The target was a bacterial YCII-related domain-containing protein.

Target sequence: MKFLCIYKSSKPEGTPPTQREMAEMGKLIEESVKSGILISTEGCLPSAKGARVRLSSGKFTVTDGPFTESKEIVGGFALIRANSKEEAIEHTKDFLKIAGDGETEVRQIFEPTDFVAPGSEPNHESLVSQWTGESEED

Starting minibinder: QEPERADSYEEYMRLARQMEEALRRLRERDPDGEALSPLIRFQGALQWYFFRSGGRGNFSEVMPPEERRELQRLLREARQ

The predicted pose of the binder on its target:
């Protein structure tokens, strides 16, 4: 299973980490890559470089950053592999112990094998090929 | 001010690209070698610094000189 983990920091933007925090985070990432848990991770630039785009009742509103009124600002994400939501939550706790105060939203990613055509018997490789035109054997 | 800010961002991107290329080469050439693991750790630390600092400041100044020399040694070794 894959999980999208969206980190939202409670710390002010632009608060540099300590050397200890960098070392601990580097080690966690190293371990997570070696174990196959961490698939990918990216961090956002400051919200001052971003925007929110809203469509409401057919009308667009664009609000440029910084998002100074928000208590939680998306700082980055990780895509992880875990055998359950509970396992993904435990990995997230390990991250937050280092990252500090904030919130990580943990969401299971929809995978092609979760969609089975009516009246078909499941076949992971065949179903993925039919639906996406790609092989799972990458 | 702006040249300093631009230098910090460009320094990060340059170093991030060098680390990615070094890791790619080591995974292909020497996946069990001693250099792969510490490069992954340095990449993780760099990404976390950039995320937390918002790309502000001089990343090179916050890295201890010993760690900086070790990283440069690993990057040179990966190019060979």
């Amino acid at each position: 299973m894959k999980f999208l983990c969206i980190y939202k920091s409670s710390k002010p933007e632009g608060t540099p980490p300590t050397q200890r925090e960098m070392a601990e985070m580097g080690k966690l990432i190293e371990e997570s890559v070696k174990s196959g848990i961490l698939i990918s991770t990216e961090g956002c630039l400051p919200s001052a470089k971003g925007a929110r785009v809203r469509l409401s009742s057919g009308k667009f509103t664009v609000t440029d950053g910084p998002f100074t009124e928000s208590k939680e600002i998306v700082g980055g994400f990780a895509l992880i592999r875990a055998n359950s939501k509970e396992e993904a939550i435990e990995h997230t706790k390990d991250f937050l112990k280092i990252a500090g105060d904030g919130e990580t939203e943990v969401r299971q990613i929809f995978e092609p094998t979760d969609f089975v055509a009516p009246g078909s018997e499941p076949n992971h490789e065949s179903l993925v090929s039919q639906w996406t035109g790609e092989s799972e054997e990458d | 001010q702006e040249p300093e800010r631009a230098d910090s961002y460009e320094e990060y991107m340059r170093l991030a690209r060098q680390m990615e290329e070094a890791l790619r080469r080591l995974r292909e050439r020497d996946p069990d070698g001693e250099a792969l693991s510490p490069l992954i750790r340095f990449q993780g630390a760099l990404q976390w610094y950039f995320f937390r600092s918002g790309g502000r400041g001089n990343f090179s100044e916050v890295m201890p000189p010993e760690e900086r020399r070790e990283l440069q040694r690993l990057l040179r070794e990966a190019r060979q």

All the structures and outcomes here came from computation, and none was measured in an experiment.

The first design carried F50M and was predicted to bind about as well as the starting binder, our initial incumbent. Phe50, in the binder's second helix, had rested against the target's Leu45. Methionine found no lasting partner, so that contact appeared dispensable.

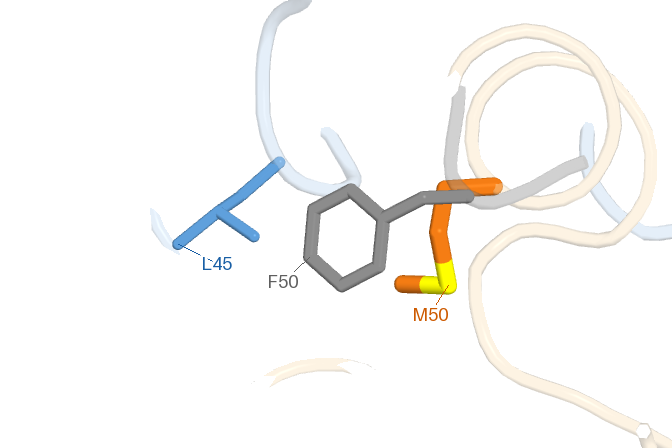
F50M beside the target's Leu45, with the old side chain in gray, the new one in orange and target residues in blue. In every panel, a dashed line is a polar contact in that particular model; some don't hold up in repeat predictions, and the text doesn't count them.

Y9L, in the first helix, also left the expected affinity essentially unchanged. Tyrosine had leaned on the same target residue, Leu45, while the smaller leucine only grazed the target's Lys49. We stayed with the starting binder.

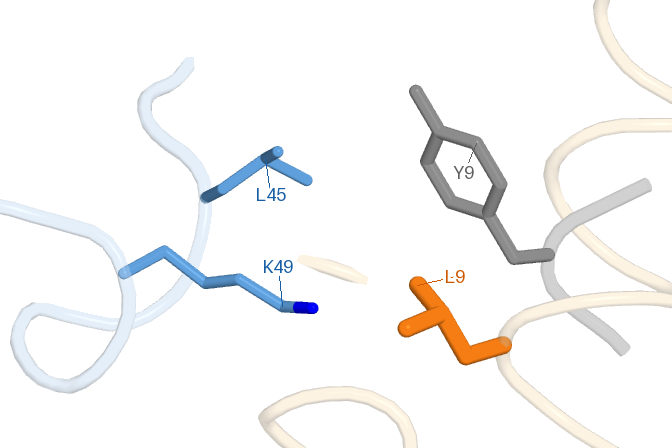
Y9L with the target's Leu45 and Lys49.

Next came W48F with P64T, a pair the calculation neither favored nor disfavored. Trp48, in the second helix, had lain against the target's Tyr7, Pro17, Glu21, Met25, Phe95 and Ala99, hydrogen-bonding to Glu21. Phenylalanine gave up that bond, Tyr7 and Phe95, but reached Met22 and Ile98, suggesting that either ring could fill this largely hydrophobic site. In the binder's loop, threonine touched the target's Gln19 as proline had. Neither mutation was kept.

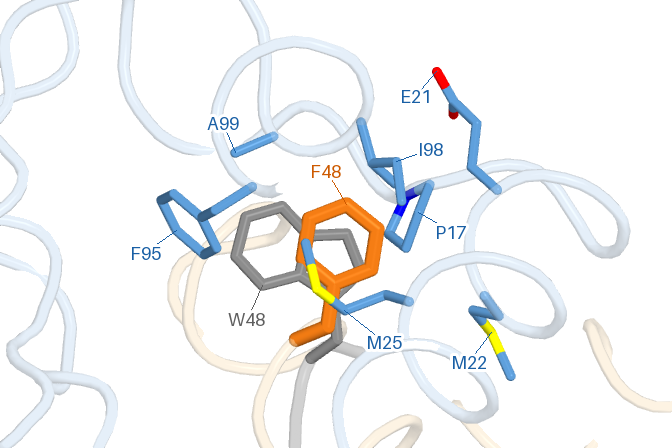
W48F among the target's Pro17, Glu21, Met22, Met25, Phe95, Ile98 and Ala99.

S53Y with G54F was predicted to bind much worse. Ser53, at the end of the second helix, had touched the target's Pro16, and Gly54, just beyond it, had brushed Pro46. Two aromatic rings may have been too bulky here, but the design could not be placed reliably on the target, so this remained a guess.

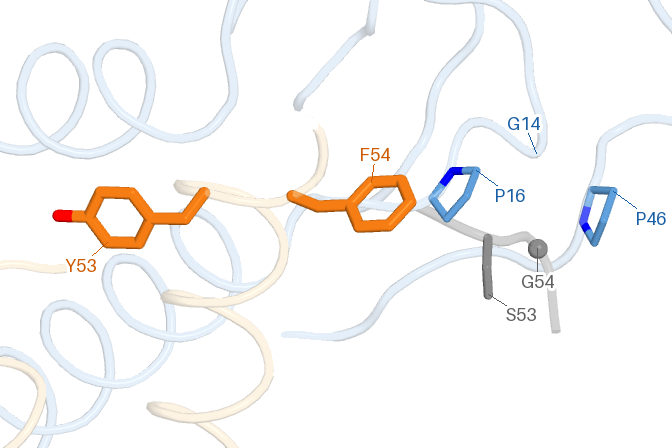
S53Y and G54F laid onto the earlier design's pose, near the target's Gly14, Pro16 and Pro46.

Y49R was expected to reduce affinity sharply. Arginine met the same target residues as tyrosine, Pro17 and Met22, although the binder's neighboring Trp48 stopped packing against Glu21. Plausibly, a flexible, charged chain covered this nonpolar surface less well than a flat ring.

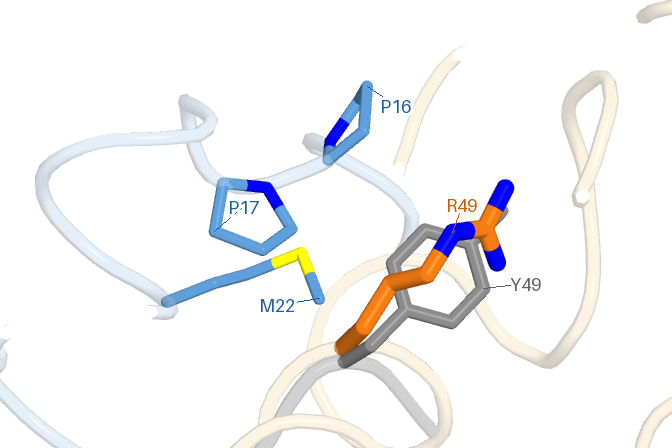
Y49R with the target's Pro16, Pro17 and Met22.

The calculation disfavored R27I with G54V. Position 27, in the first helix, had no persistent target contact before or after. Valine at 54 settled against the target's Gly14 and Pro46, but the binder's Trp48 lost touch with Glu21, and its Val62 lost a backbone hydrogen bond to Gln19. The cost could not be assigned to either mutation alone.

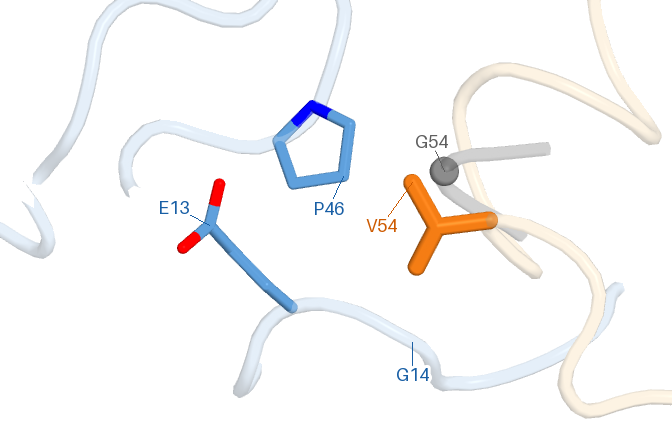
G54V near the target's Glu13, Gly14 and Pro46.

With F50Y, predicted binding stayed about level, and the incumbent stood. Like methionine before it, tyrosine let go of the target's Leu45, again suggesting that little depended on this contact.

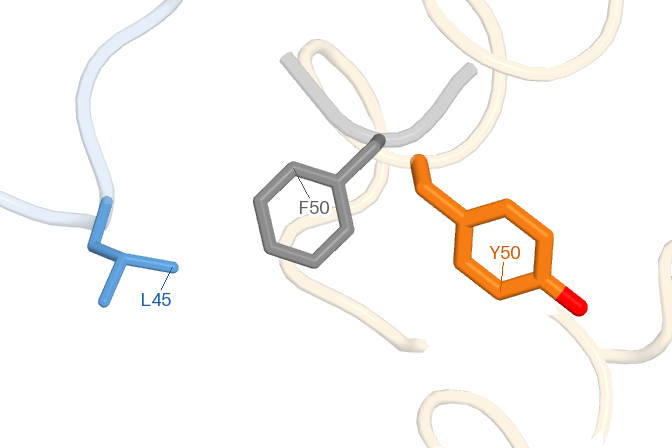
F50Y beside the target's Leu45.

R41N was strongly disfavored by the calculation. Arg41, in the second helix, had stretched along the target's Gly26, Lys27 and Glu30 and formed a salt bridge with Glu30. The mutant yielded no trustworthy pose, but short, neutral asparagine presumably could replace neither the reach nor the charge.

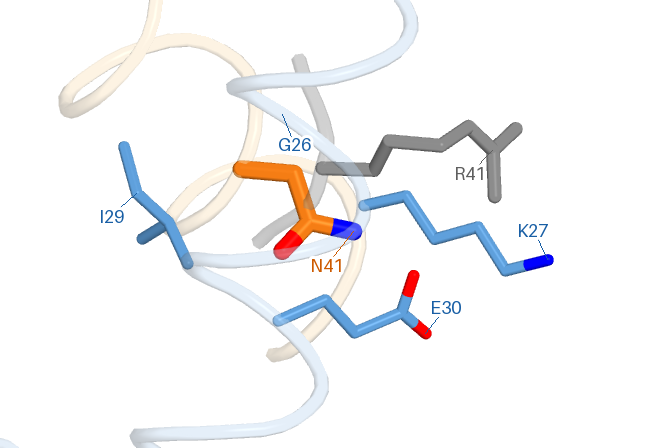
R41N with the target's Gly26, Lys27, Ile29 and Glu30.

The design combining R52Y and S53T was predicted to bind far worse. Arg52 had hydrogen-bonded to the backbone of the target's Gly14 and Thr15 and paired with Glu21, despite sitting near the positive Lys11. Tyrosine made new hydrogen bonds to Tyr7, Lys11 and the Ala99 backbone, but lost the salt bridge and the bonds to Thr15. Threonine at 53 kept serine's contact with the target's Pro16. The new bonds evidently did not compensate, though the two mutations were not separated.

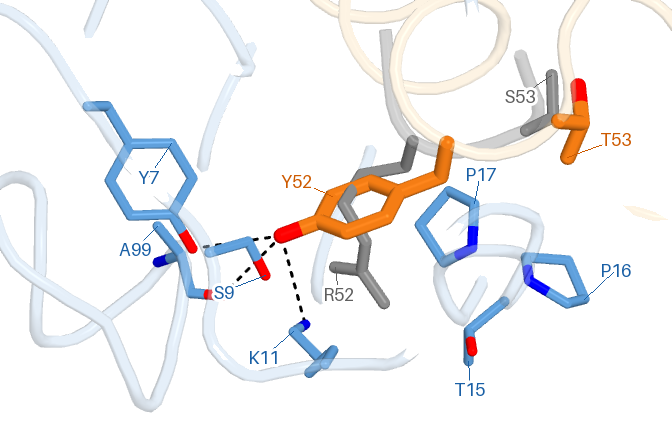
R52Y and S53T with the target's Tyr7, Ser9, Lys11, Thr15, Pro16, Pro17 and Ala99.

For A45P, the expectation was a large reduction in affinity. Ala45 had touched the target's Met22, and proline added Met25 and Gly26, while the binder's Ser37 and Trp48 lost their hydrogen bonds to Glu30 and Glu21. Proline lacks the backbone NH that a helix needs, so strain in the middle of the second helix may have outweighed the extra packing.

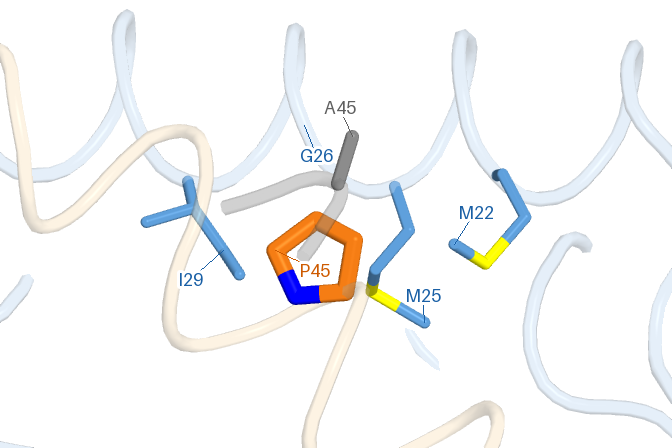
A45P facing the target's Met22, Met25, Gly26 and Ile29.

Y49L together with F51W was heavily disfavored. Leucine retained the target's Pro17 and Met22, and tryptophan added Ser9 to phenylalanine's contacts with Tyr7 and Gly75 on the target's strands. Meanwhile, the binder's Trp48 parted from Glu21, and Val62 lost its bond to Gln19. Removing the ring at 49 could have hurt, as could crowding at 51.

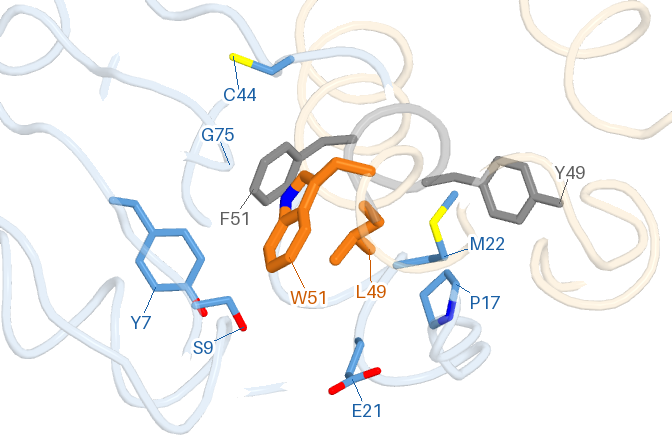
Y49L and F51W with the target's Tyr7, Ser9, Pro17, Glu21, Met22, Cys44 and Gly75.

A45V was predicted to bind better and became the incumbent. Valine, like alanine, sat against the target's Met22, probably offering more hydrophobic surface without proline's backbone penalty. Elsewhere, the binder's Ser37 gained the target's Val33 and Lys34, and its Gln47 hydrogen-bonded to Glu42. Notice that Trp48 lost its hydrogen bond to the target's Glu21 here too, so that loss alone was a poor explanation for the earlier setbacks.

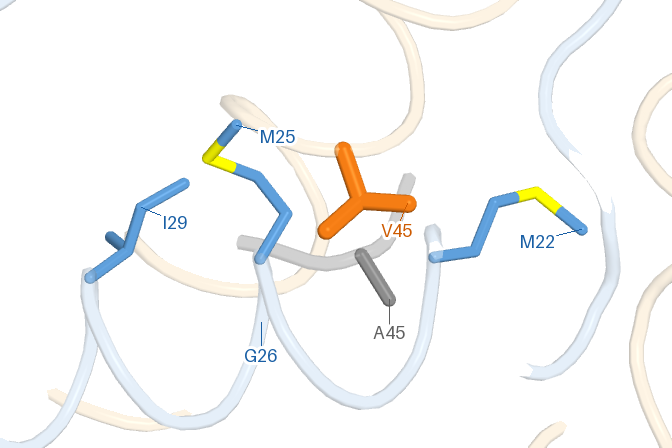
A45V facing the target's Met22, Met25, Gly26 and Ile29.

Adding S37A and Q43K to that design was expected to enhance affinity, and both were carried forward. Alanine preserved serine's contacts with the target's Val33 and Lys34, and it generally suits a helix well. Gln43 had lacked a stable partner, whereas lysine formed a salt bridge with the target's Glu42. The binder's Phe59 also came to rest on Met22. The charge pair was an appealing explanation, but neither mutation was tested alone.

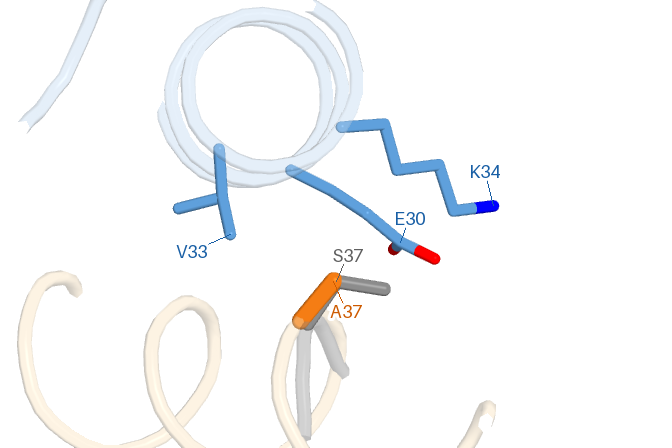
S37A with the target's Glu30, Val33 and Lys34.

V62A, in the binder's loop, was predicted to bind much like the new incumbent and was not retained. Alanine lost valine's contact with the target's Met22 but kept the backbone hydrogen bond to Gln19, which needed no particular side chain.

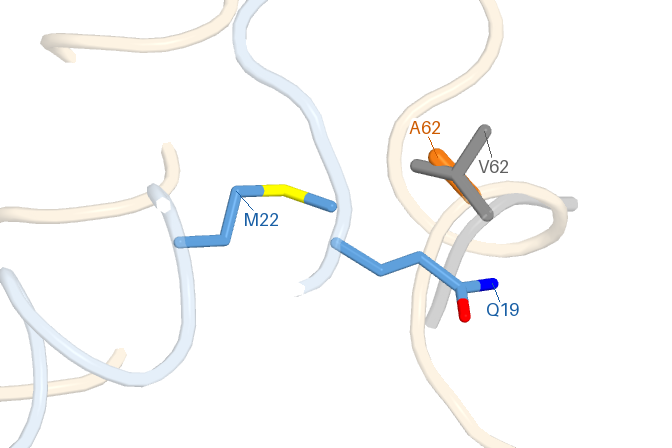
V62A with the target's Gln19 and Met22.

R52F with G54L was predicted to bind worse. Phenylalanine lay against the target's Ser9 and Lys11 and kept the backbone-to-backbone bonds with Gly14 and Thr15. However, it lost arginine's additional bond to Thr15 and its packing on Pro16 and Pro17. Leucine at 54 pressed against the target's Glu13, Gly14 and Pro46, which glycine had only skimmed.

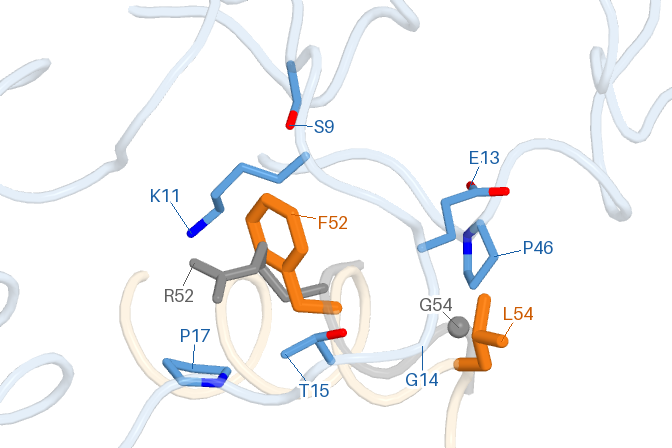
R52F and G54L with the target's Ser9, Lys11, Glu13, Gly14, Thr15, Pro17 and Pro46.

Pairing G54L with Y12F made no appreciable difference to the expected affinity, so the incumbent remained. Phenylalanine at 12, in the first helix, lost tyrosine's contact with the target's Leu45, while leucine again met Glu13 and Pro46. Because leucine was tolerated here, R52F looked the likelier culprit in the previous design.

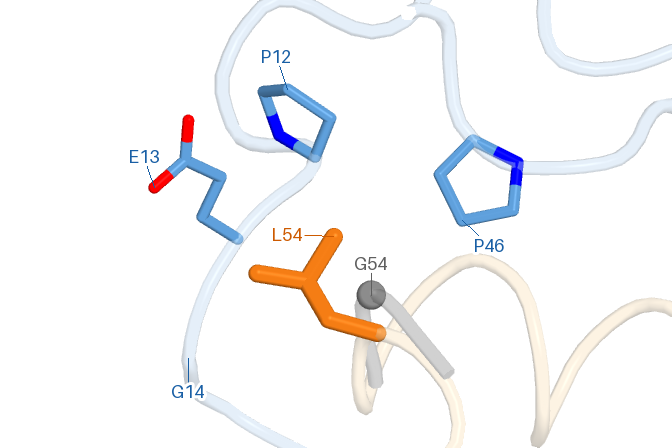
G54L with the target's Pro12, Glu13, Gly14 and Pro46.

The best design overall therefore carried S37A, Q43K and A45V. It was predicted to bind far better than the starting binder, with a confidently modelled interface.

Final sequence: QEPERADSYEEYMRLARQMEEALRRLRERDPDGEALAPLIRFKGVLQWYFFRSGGRGNFSEVMPPEERRELQRLLREARQ

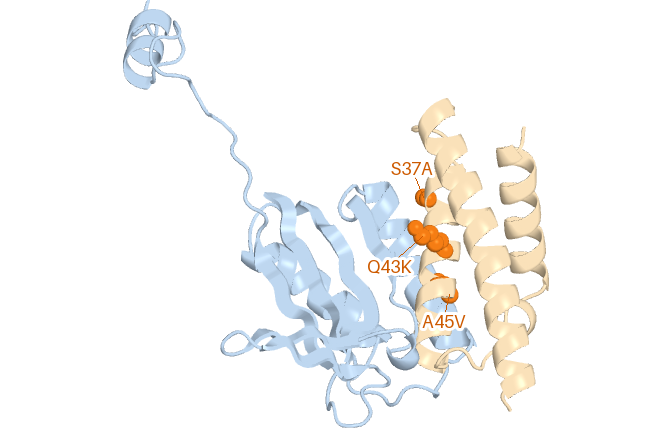
The final complex, with the target in pale blue, the binder in pale orange and side chains that differ from the start as orange spheres.

So what did this target want? The predictions favored an interface carried by the binder's second helix, with a hydrophobic core flanked by positive charges. In the core, they favored valine at 45 against the target's Met22, an aromatic at 48 against Pro17, Met25 and Ala99, and tyrosine at 49 over Pro17 and Met22. Phenylalanine at 51, lying on the target's strands, was also retained, though it was never varied alone.

Around that core, the calculation favored arginine at 41 for the target's Glu30 and, with less direct evidence, arginine at 52 for the backbone of the Gly14–Thr15 loop. It also favored lysine at 43, opposite the target's Glu42, together with alanine at 37. The binder's contacts with Leu45, from positions 9, 12 and 50, and its side chain at 62 appeared more forgiving.

The predictions argued against proline at 45, asparagine at 41 and arginine at 49. They also disfavored designs that put an aromatic at 52, bulky rings at both 53 and 54, or leucine at 49 with tryptophan at 51. Several of these added contacts, so touching more of the target was not enough to improve predicted binding.